# A nanobody against a DUF7352 protein, side chain by side chain

The target was a DUF7352 domain-containing protein from Oceanospirillaceae, possibly a single domain of it: MNAIHKYRLEVSDSTNTLQLKEGYRVVRFEYLVAEKGLFMWVEEPLRADVPTCEAAFRVAMTGKPVAMSYEYLDTALDPFGPEAYHLFRVETERQVQSGPEPKLVHHQAA

The starting binder was a 124-residue nanobody: QVQLQESGGGLVQPGGSLRLSCAASGRTSSLLLMGWFRQAPGKGREFVASIKVITDRTDYTDSVKGRFTISRDNAKNTMYLQMNNLKPEDTATYYCARLYLLASDGLIIFQMHWGQGTQVTVSS

A model of the two together, with the target as the first chain:
């Protein structure tokens, strides 16, 4: 059984760090006019025995370069202007192992 | 270089319909999002509708939901905006846009490319 939770994110050069249930999935990223901010909706397991992990996200505006190691997730458009905000998952050390290489950006399926 | 060309604007009475087209030429890879924006005189450019390329998810500003429909034809590299039940408040210059992801030197960067705009006037 899963639920969808909403998290506020900040646009900055630093990462947004959250405690999320393992097996979480980001399902939406949007600017909400009524709340004047950027939000991420995350589907999470409700079972109490599912552990949490530290998950890190970066939000960057169009034109701001970010490292290719970041995993692109989604883009939110500013309803009041041409600006766009891009959401990335930041790979943590615990996700880097001797084995398959870390995931690259979303569009890399050539 | 990506070039975008809007067409289909014009003068229409309230309650009428128009279909905007945006043809793209040039770069065809790394496209993430296509969209329509509009700008009324004395106002900033505002979001109208978008399609996310990978998921086909569409999004609309609240004032156009149920009246406008964004679509695309990938074979023609063209995006459309069907505008029904037009209101005077919809009067604006409409711009198509494409969001591209560029990768170079271990970095990724996003770029938005814009068309030149097409005028839509809704007047009784």
């Amino acid at each position: 059984m899963n639920a969808i939770h909403k998290y506020r994110l900040e646009v900055s050069d630093s990462t947004n760090t959250l405690q999320l249930k393992e097996g979480y999935r980001v399902v939406r990223f949007e600017y909400l006019v009524a709340e004047k901010g950027l939000f991420m909706w995350v589907e999470e397991p409700l079972r109490a025995d599912v552990p949490t992990c530290e998950a890190a996200f970066r939000v960057a505006m169009t034109g701001k370069p970010v490292a290719m190691s970041y995993e692109y997730l989604d883009t939110a458009l500013d309803p009041f202007g041409p600006e766009a905000y891009h959401l990335f998952r930041v790979e943590t050390e615990r996700q880097v192992q001797s084995g398959p290489e870390p995931k690259l950006v979303h569009h890399q399926a050539a | 270089q990506v070039q975008l060309q809007e067409s289909g604007g014009g003068l229409v009475q309230p309650g009428g319909s128009l279909r905007l087209s945006c043809a793209a030429s040039g770069r065809t890879s790394s496209l993430l999002l296509m969209g329509w924006f509009r700008q009324a005189p004395g106002k900033g450019r505002e979001f109208v509708a978008s399609i996310k390329v990978i998921t086909d998810r569409t999004d609309y500003t609240d004032s156009v939901k149920g009246r406008f429909t964004i679509s695309r034809d990938n074979a023609k590299n063209t995006m459309y905006l069907q505008m029904n039940n037009l209101k005077p408040e919809d009067t604006a210059t409409y711009y198509c846009a494409r969001l591209y992801l560029l990768a170079s030197d271990g970095l990724i960067i996003f770029q938005m490319h814009w068309g030149q705009g097409t005028q839509v006037t809704v007047s009784s």

The site combined a face of target strands, including R28, E30, Y72, D74, T75, L77, H86 and F88, with loops at T62–Y70 and D78–P82. The nanobody's CDR3 ran along the first loop and reached onto the strands, CDR2 faced the charged residues, and the framework met the second loop. Numbering is sequential along each chain and follows no antibody scheme.

All structures and binding effects here were computed, and none was observed in an experiment. Each mutant was compared with the parent sequence, meaning the best design up to that point.

## The strand face and the P65 loop

The bottom line on L99→F was no predicted change in binding. The binder's L99, in CDR3, had rested against the target's T75 and H86, whereas phenylalanine leaned on A84. Binder L33 and A103 also lost touch with target L77 and M68. A larger hydrophobic residue apparently fitted without adding anything, and the parent stayed.

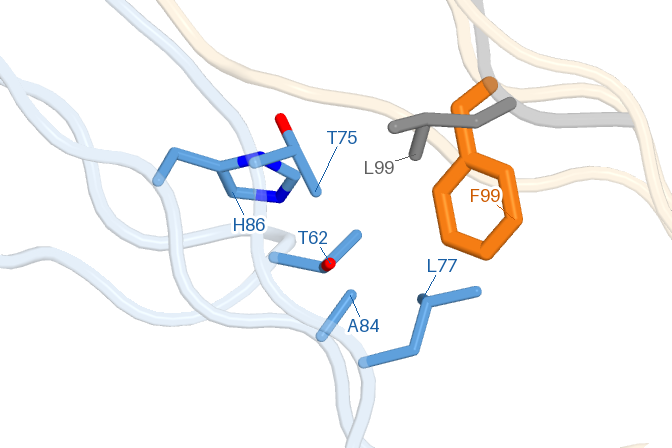
L99→F near target T75, A84 and H86, with the old side chain gray, the new one orange and target residues blue. Here and below, any dashes link polar atoms that lie close in one sampled model; the text follows the consensus of the predictions, so the two can differ.

Following R57→N, the target was predicted to be bound less well. This CDR2 arginine had formed a salt bridge with target E30 while lying against the like-charged R28. The mutant could not be placed reliably on the target, so one can only infer that short, neutral asparagine lacked the reach or charge needed here.

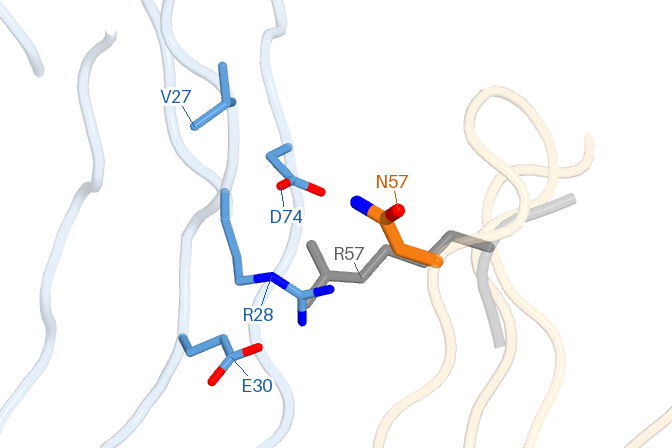
R57→N beside target R28, E30 and D74.

With L107→V introduced in CDR3, predicted affinity held steady. Valine kept leucine's contact with target P65 and added V66. The binder's R57 lost its bridge to E30 at no evident net cost, suggesting that this particular pairing was dispensable. The mutation was not kept.

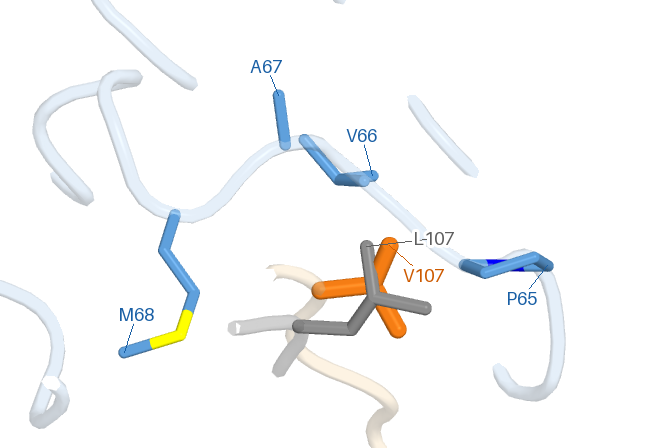
L107→V along the target's P65–M68 stretch.

The expected effect of I54→L/L99→R on affinity was severely detrimental, and no dependable complex emerged. I54, in CDR2, had made no consistent target contact. Putting a charge where L99 had nestled against target T75 and H86 could well be costly, but the two mutations were not tested separately.

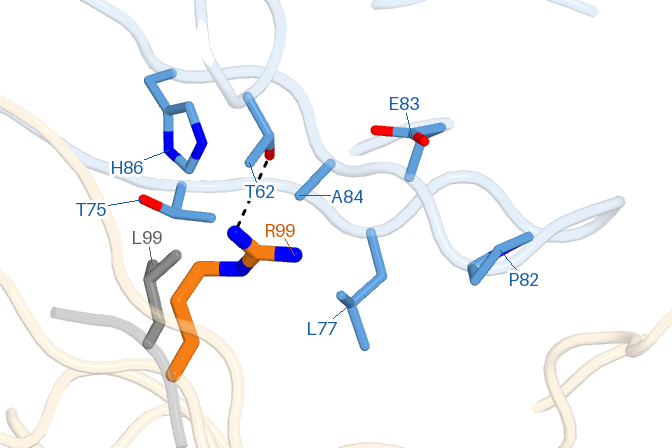
L99→R among target T75, L77, A84 and H86.

## CDR3 and the edges of the site

With I108→M/M112→F, modelled binding improved. Methionine at 108 kept the backbone hydrogen bond to target V66 and the contacts with V66 and M68, and extended to Y70 and F88. At 112, methionine had only grazed the target, while phenylalanine settled against T62 and A84. Both CDR3 changes plausibly filled hydrophobic space better, though neither could be credited alone. This mutant became the parent sequence.

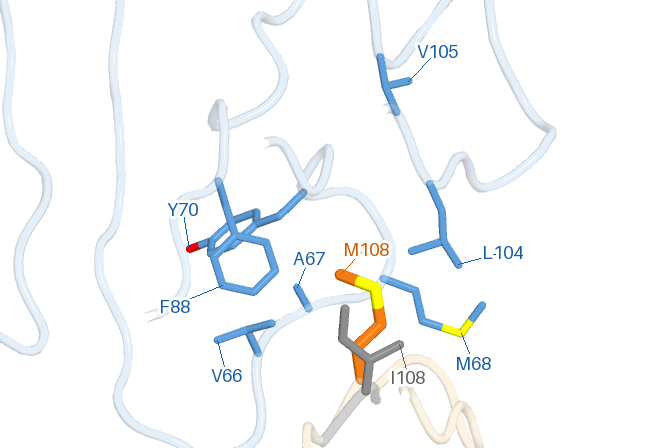
I108→M with target V66, M68, Y70 and F88.

The bottom line on T55→N was that predicted binding was unaffected. Neither residue at this CDR2 position engaged the target consistently. Binder R57 gained a salt bridge to target D74, but that brought no clear advantage and the parent stayed.

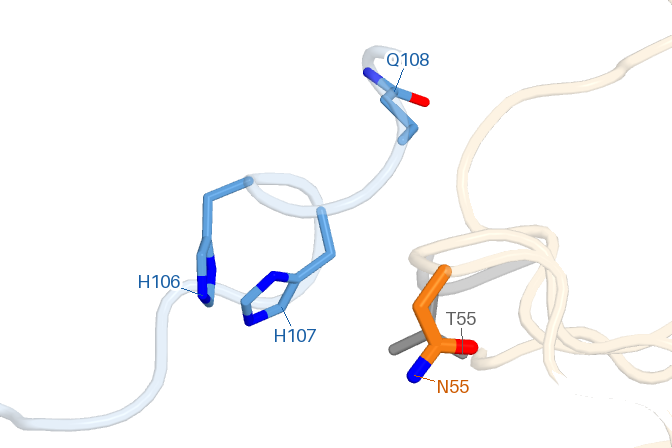
T55→N near target H106, H107 and Q108.

Following L99→T, the model had the target bound more weakly than by the parent. Threonine gave up leucine's hold on target T75 and H86 and merely brushed A84 and H86. Other contacts shifted: binder F37 moved from P82 to L77, F47 and K52 gained hydrogen bonds to the target backbone, and M108 lost its side-chain contact with V66. Since phenylalanine had been tolerated, position 99 seemed to need hydrophobic bulk.

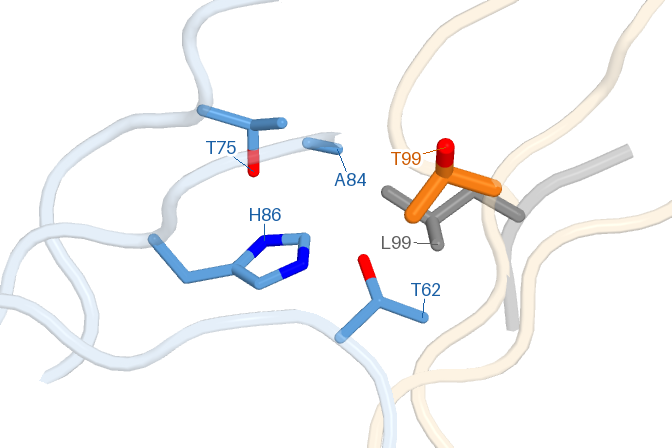
L99→T near target T75, A84 and H86.

With S30→V/I54→H/F112→S introduced, predicted affinity fell sharply, leaving no trustworthy binding geometry. The binder's S30, in CDR1, and I54 had lacked stable target contacts, while F112 had covered target T62 and A84. Losing that ring to a small polar serine was an obvious suspect. However, I54 had also changed in the earlier steep drop, so an indirect role in shaping CDR2 remained possible.

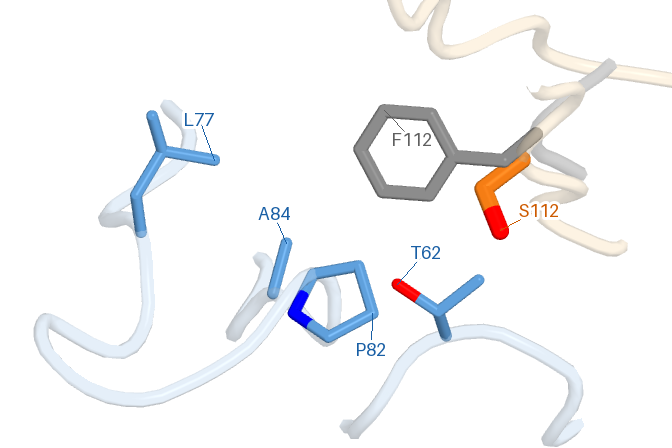
F112→S facing target T62, L77, P82 and A84.

The effect of G106→S/L107→V on affinity was expected to be negligible. Serine preserved glycine's backbone hydrogen bond to target M68, a bond that needs no particular side chain. Valine again touched P65 and V66, while binder M108 lost its side-chain contact with V66 and R57 paired with D74. Neither mutation was retained.

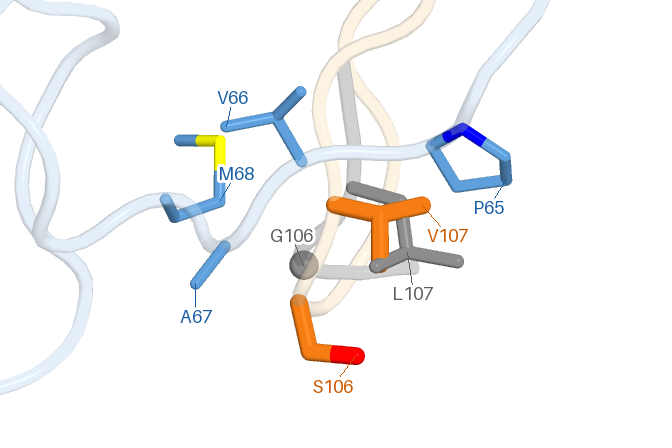
G106→S/L107→V beside target P65, V66, A67 and M68.

## The patch around Y72 and H86

With F110→H, computed binding strengthened. Like phenylalanine, this CDR3 histidine sat against target T62, Y72, H86 and F88 and made a backbone hydrogen bond to G63. The visible difference was next door, where binder L101 now reached Y72. A smaller, more polar ring may have suited this partly polar patch or left its neighbor more room. H110 entered the parent sequence.

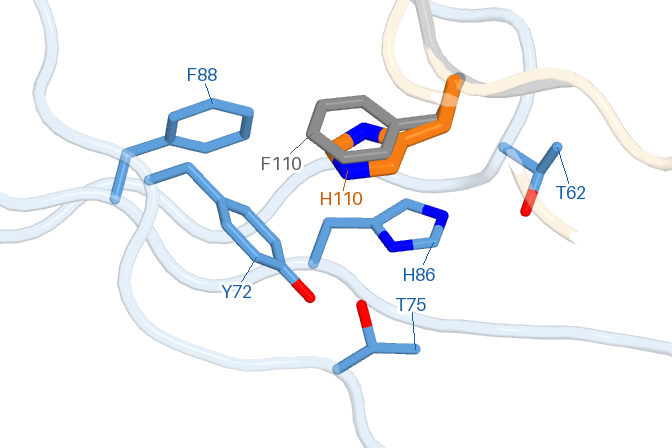
F110→H among target T62, Y72, H86 and F88.

The bottom line on D105→G/H110→F was poorer predicted binding. CDR3 position 105 had no regular target partner in either form, and phenylalanine kept histidine's contacts. Binder L101, F47 and R57, however, lost their links to target Y72, P79 and E30, respectively. Undoing the previous gain could explain the result, although glycine might also have loosened the loop.

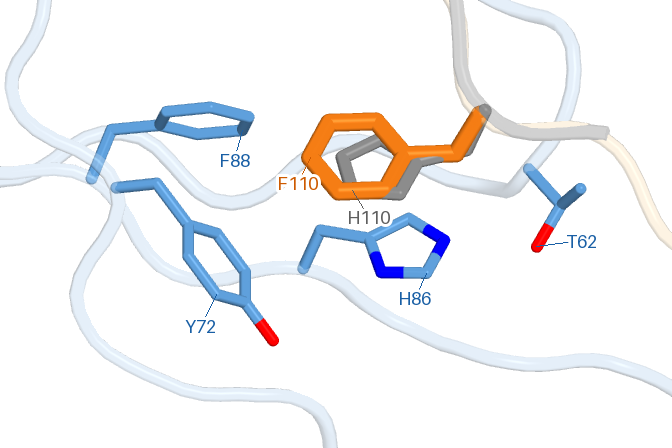
H110→F near target T62, Y72, H86 and F88, with the old binder laid onto the new pose.

Following L107→E, the target was expected to be bound about as well as before. Glutamate lay against target P65 just as leucine had, presumably using the nonpolar part of its side chain. The position thus accepted even a charge, but the parent was unchanged.

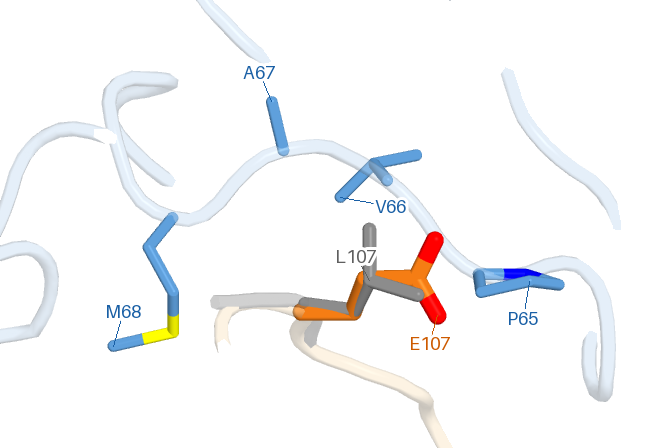
L107→E next to target P65 and V66.

With L32→Y/L107→E/H110→F introduced, predicted affinity rose. Tyrosine replaced leucine in CDR1 against target Y72, and E107 stayed on P65. F110 kept the G63 bond and the contacts with Y72, H86 and F88, but not T62. Binder R57, L99 and L101 also lost target E30, T75 and Y72, respectively.

Because E107 had been neutral and phenylalanine had previously trailed histidine, an aromatic pairing of Y32 with Y72 was the likeliest source of the gain, though it was never isolated. All three mutations were carried forward.

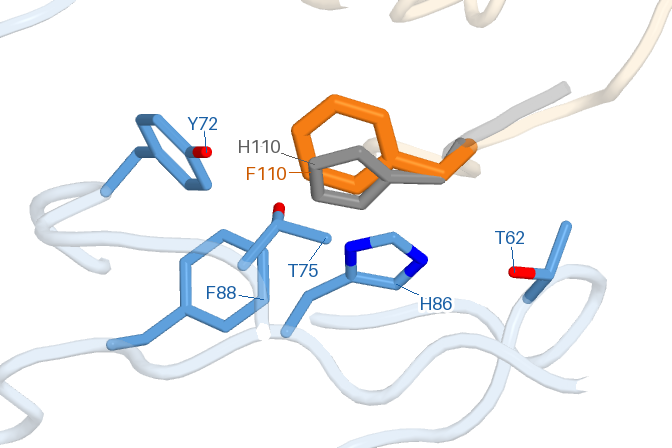
H110→F with target Y72, H86 and F88, and T62 and T75 nearby.

## CDR3 along the G63–M68 loop

The effect of S104→E on affinity was predicted to be minimal. Neither serine nor glutamate at this CDR3 position held a contact with the target, so the added charge probably faced solvent. The parent stayed.

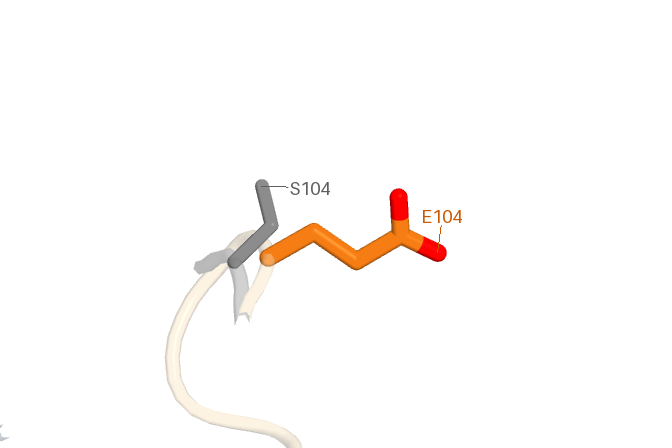
S104→E, with no target residue close enough to be drawn.

With Y32→I/E107→L/Q111→N, modelled binding weakened. Isoleucine still met target Y72, leucine still met P65, and asparagine at CDR3 position 111 skimmed T62 and G63 where glutamine had skimmed T62. Binder L33 gained a contact with L77, and D59 moved away from the like-charged target E30, yet neither rescued the mutant. The decline fitted a preference for an aromatic residue at 32 without proving it.

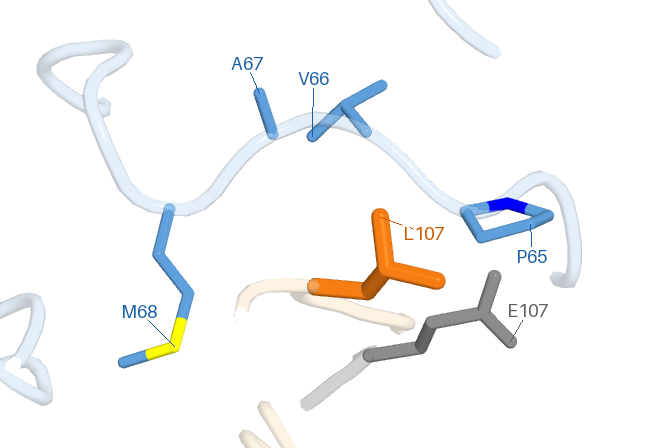
E107→L along the target's P65–M68 stretch.

The bottom line on I109→Y was improved binding in the prediction. Isoleucine had touched target G63 and P65. Tyrosine touched only G63, while the neighboring binder E107 gained V66. Glycine leaves its backbone exposed, which may have offered a good surface for a flat ring, but the contacts alone did not explain the gain. Y109 joined the parent sequence.

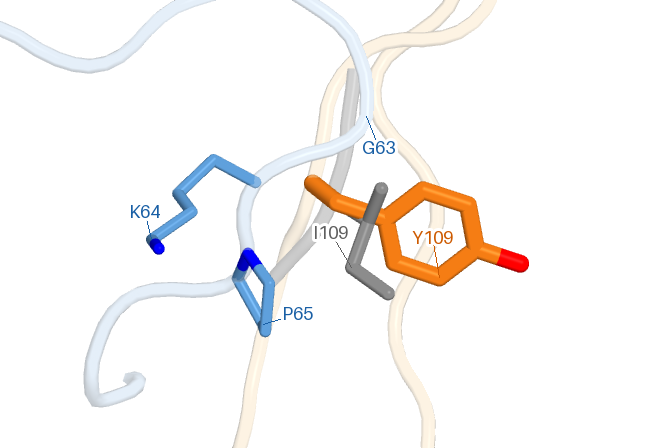
I109→Y over target G63, K64 and P65.

Following S29→L/G106→I/Y109→T, the target was predicted to be held less tightly. The binder's CDR1 position 29 remained without a lasting contact, and I106 kept the backbone bond to target M68. Threonine at 109 touched G63 and P65 much as isoleucine once had, while binder E107 lost V66 and R57 lost its bridge to D74. Removing the tyrosine was a plausible cause, although a branched residue at 106 might also have strained the loop.

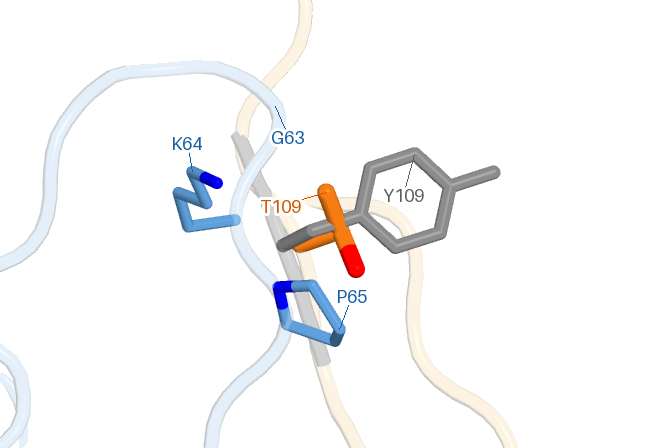
Y109→T beside target G63, K64 and P65.

With R57→T/M108→W/F110→H introduced, computed affinity fell. Threonine lost arginine's contact with target R28 and its salt bridge to D74. Tryptophan kept the V66 backbone bond, lay against V66, M68 and F88, and hydrogen-bonded to the backbone of M68 and Y70, but no longer nestled against Y70. H110 regained T62, and binder L99 and L101 regained T75 and Y72, while Y109 left G63. The earlier R57→N result pointed toward the missing arginine, though tryptophan's bulk could have contributed. The parent stayed.

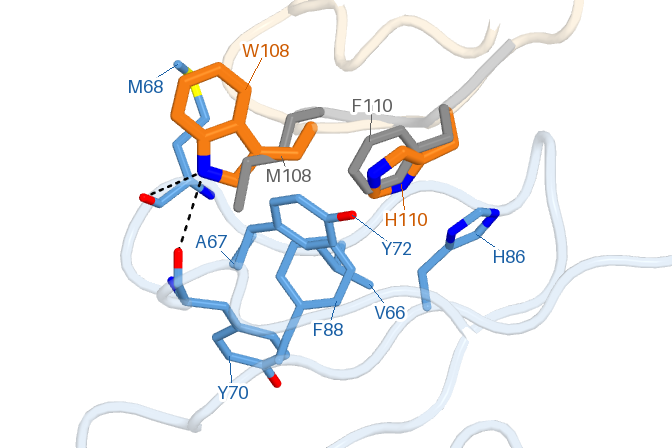
M108→W/F110→H among target V66, M68, Y70, Y72, H86 and F88.

## What this target wants

The best design overall carried L32→Y/L107→E/I108→M/I109→Y/M112→F. It was predicted to bind far better than the starting nanobody, with a confidently modelled interface.

Its sequence was: QVQLQESGGGLVQPGGSLRLSCAASGRTSSLYLMGWFRQAPGKGREFVASIKVITDRTDYTDSVKGRFTISRDNAKNTMYLQMNNLKPEDTATYYCARLYLLASDGEMYFQFHWGQGTQVTVSS

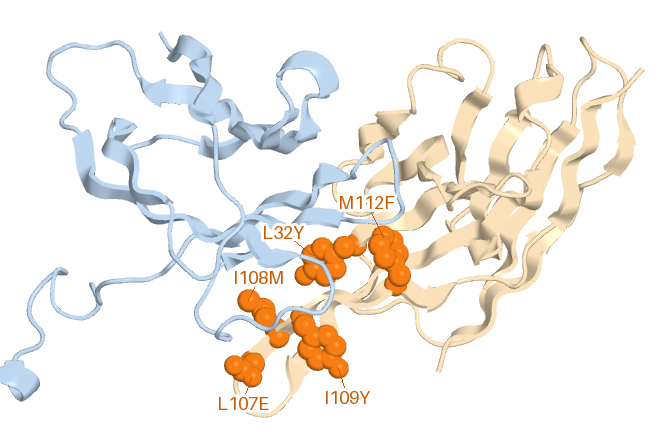
The whole final complex, with the target pale blue, the binder pale orange and side chains that differ from the start as orange spheres.

The predictions favor a CDR3 whose backbone at 106, 108 and 110 bonds to the target's M68, V66 and G63, with side chains filling the surface alongside. They favor tyrosine at 109 over G63 and a ring at 110 against Y72, H86 and F88, where histidine won a direct comparison but phenylalanine served in the best design. Methionine at 108, reaching Y70 and F88, phenylalanine at 112, against A84, and tyrosine at 32, against Y72, were also favored, though only in combinations.

On the strands, the models prefer a sizable hydrophobic residue at binder position 99 and arginine at 57, near target E30 and D74. The binder's K52, paired with D74, and framework F37, F47 and W114, against target L77, P79 and P82, also carried the final interface but were never varied. Binder positions 55, 104 and 107 tolerated the substitutions tried.

The predictions argue against short, neutral replacements for R57 and small polar residues at 99. Less certainly, since these came with other mutations, they discourage a charge at 99, changes to I54, and removal of the rings at 32, 109 and 112.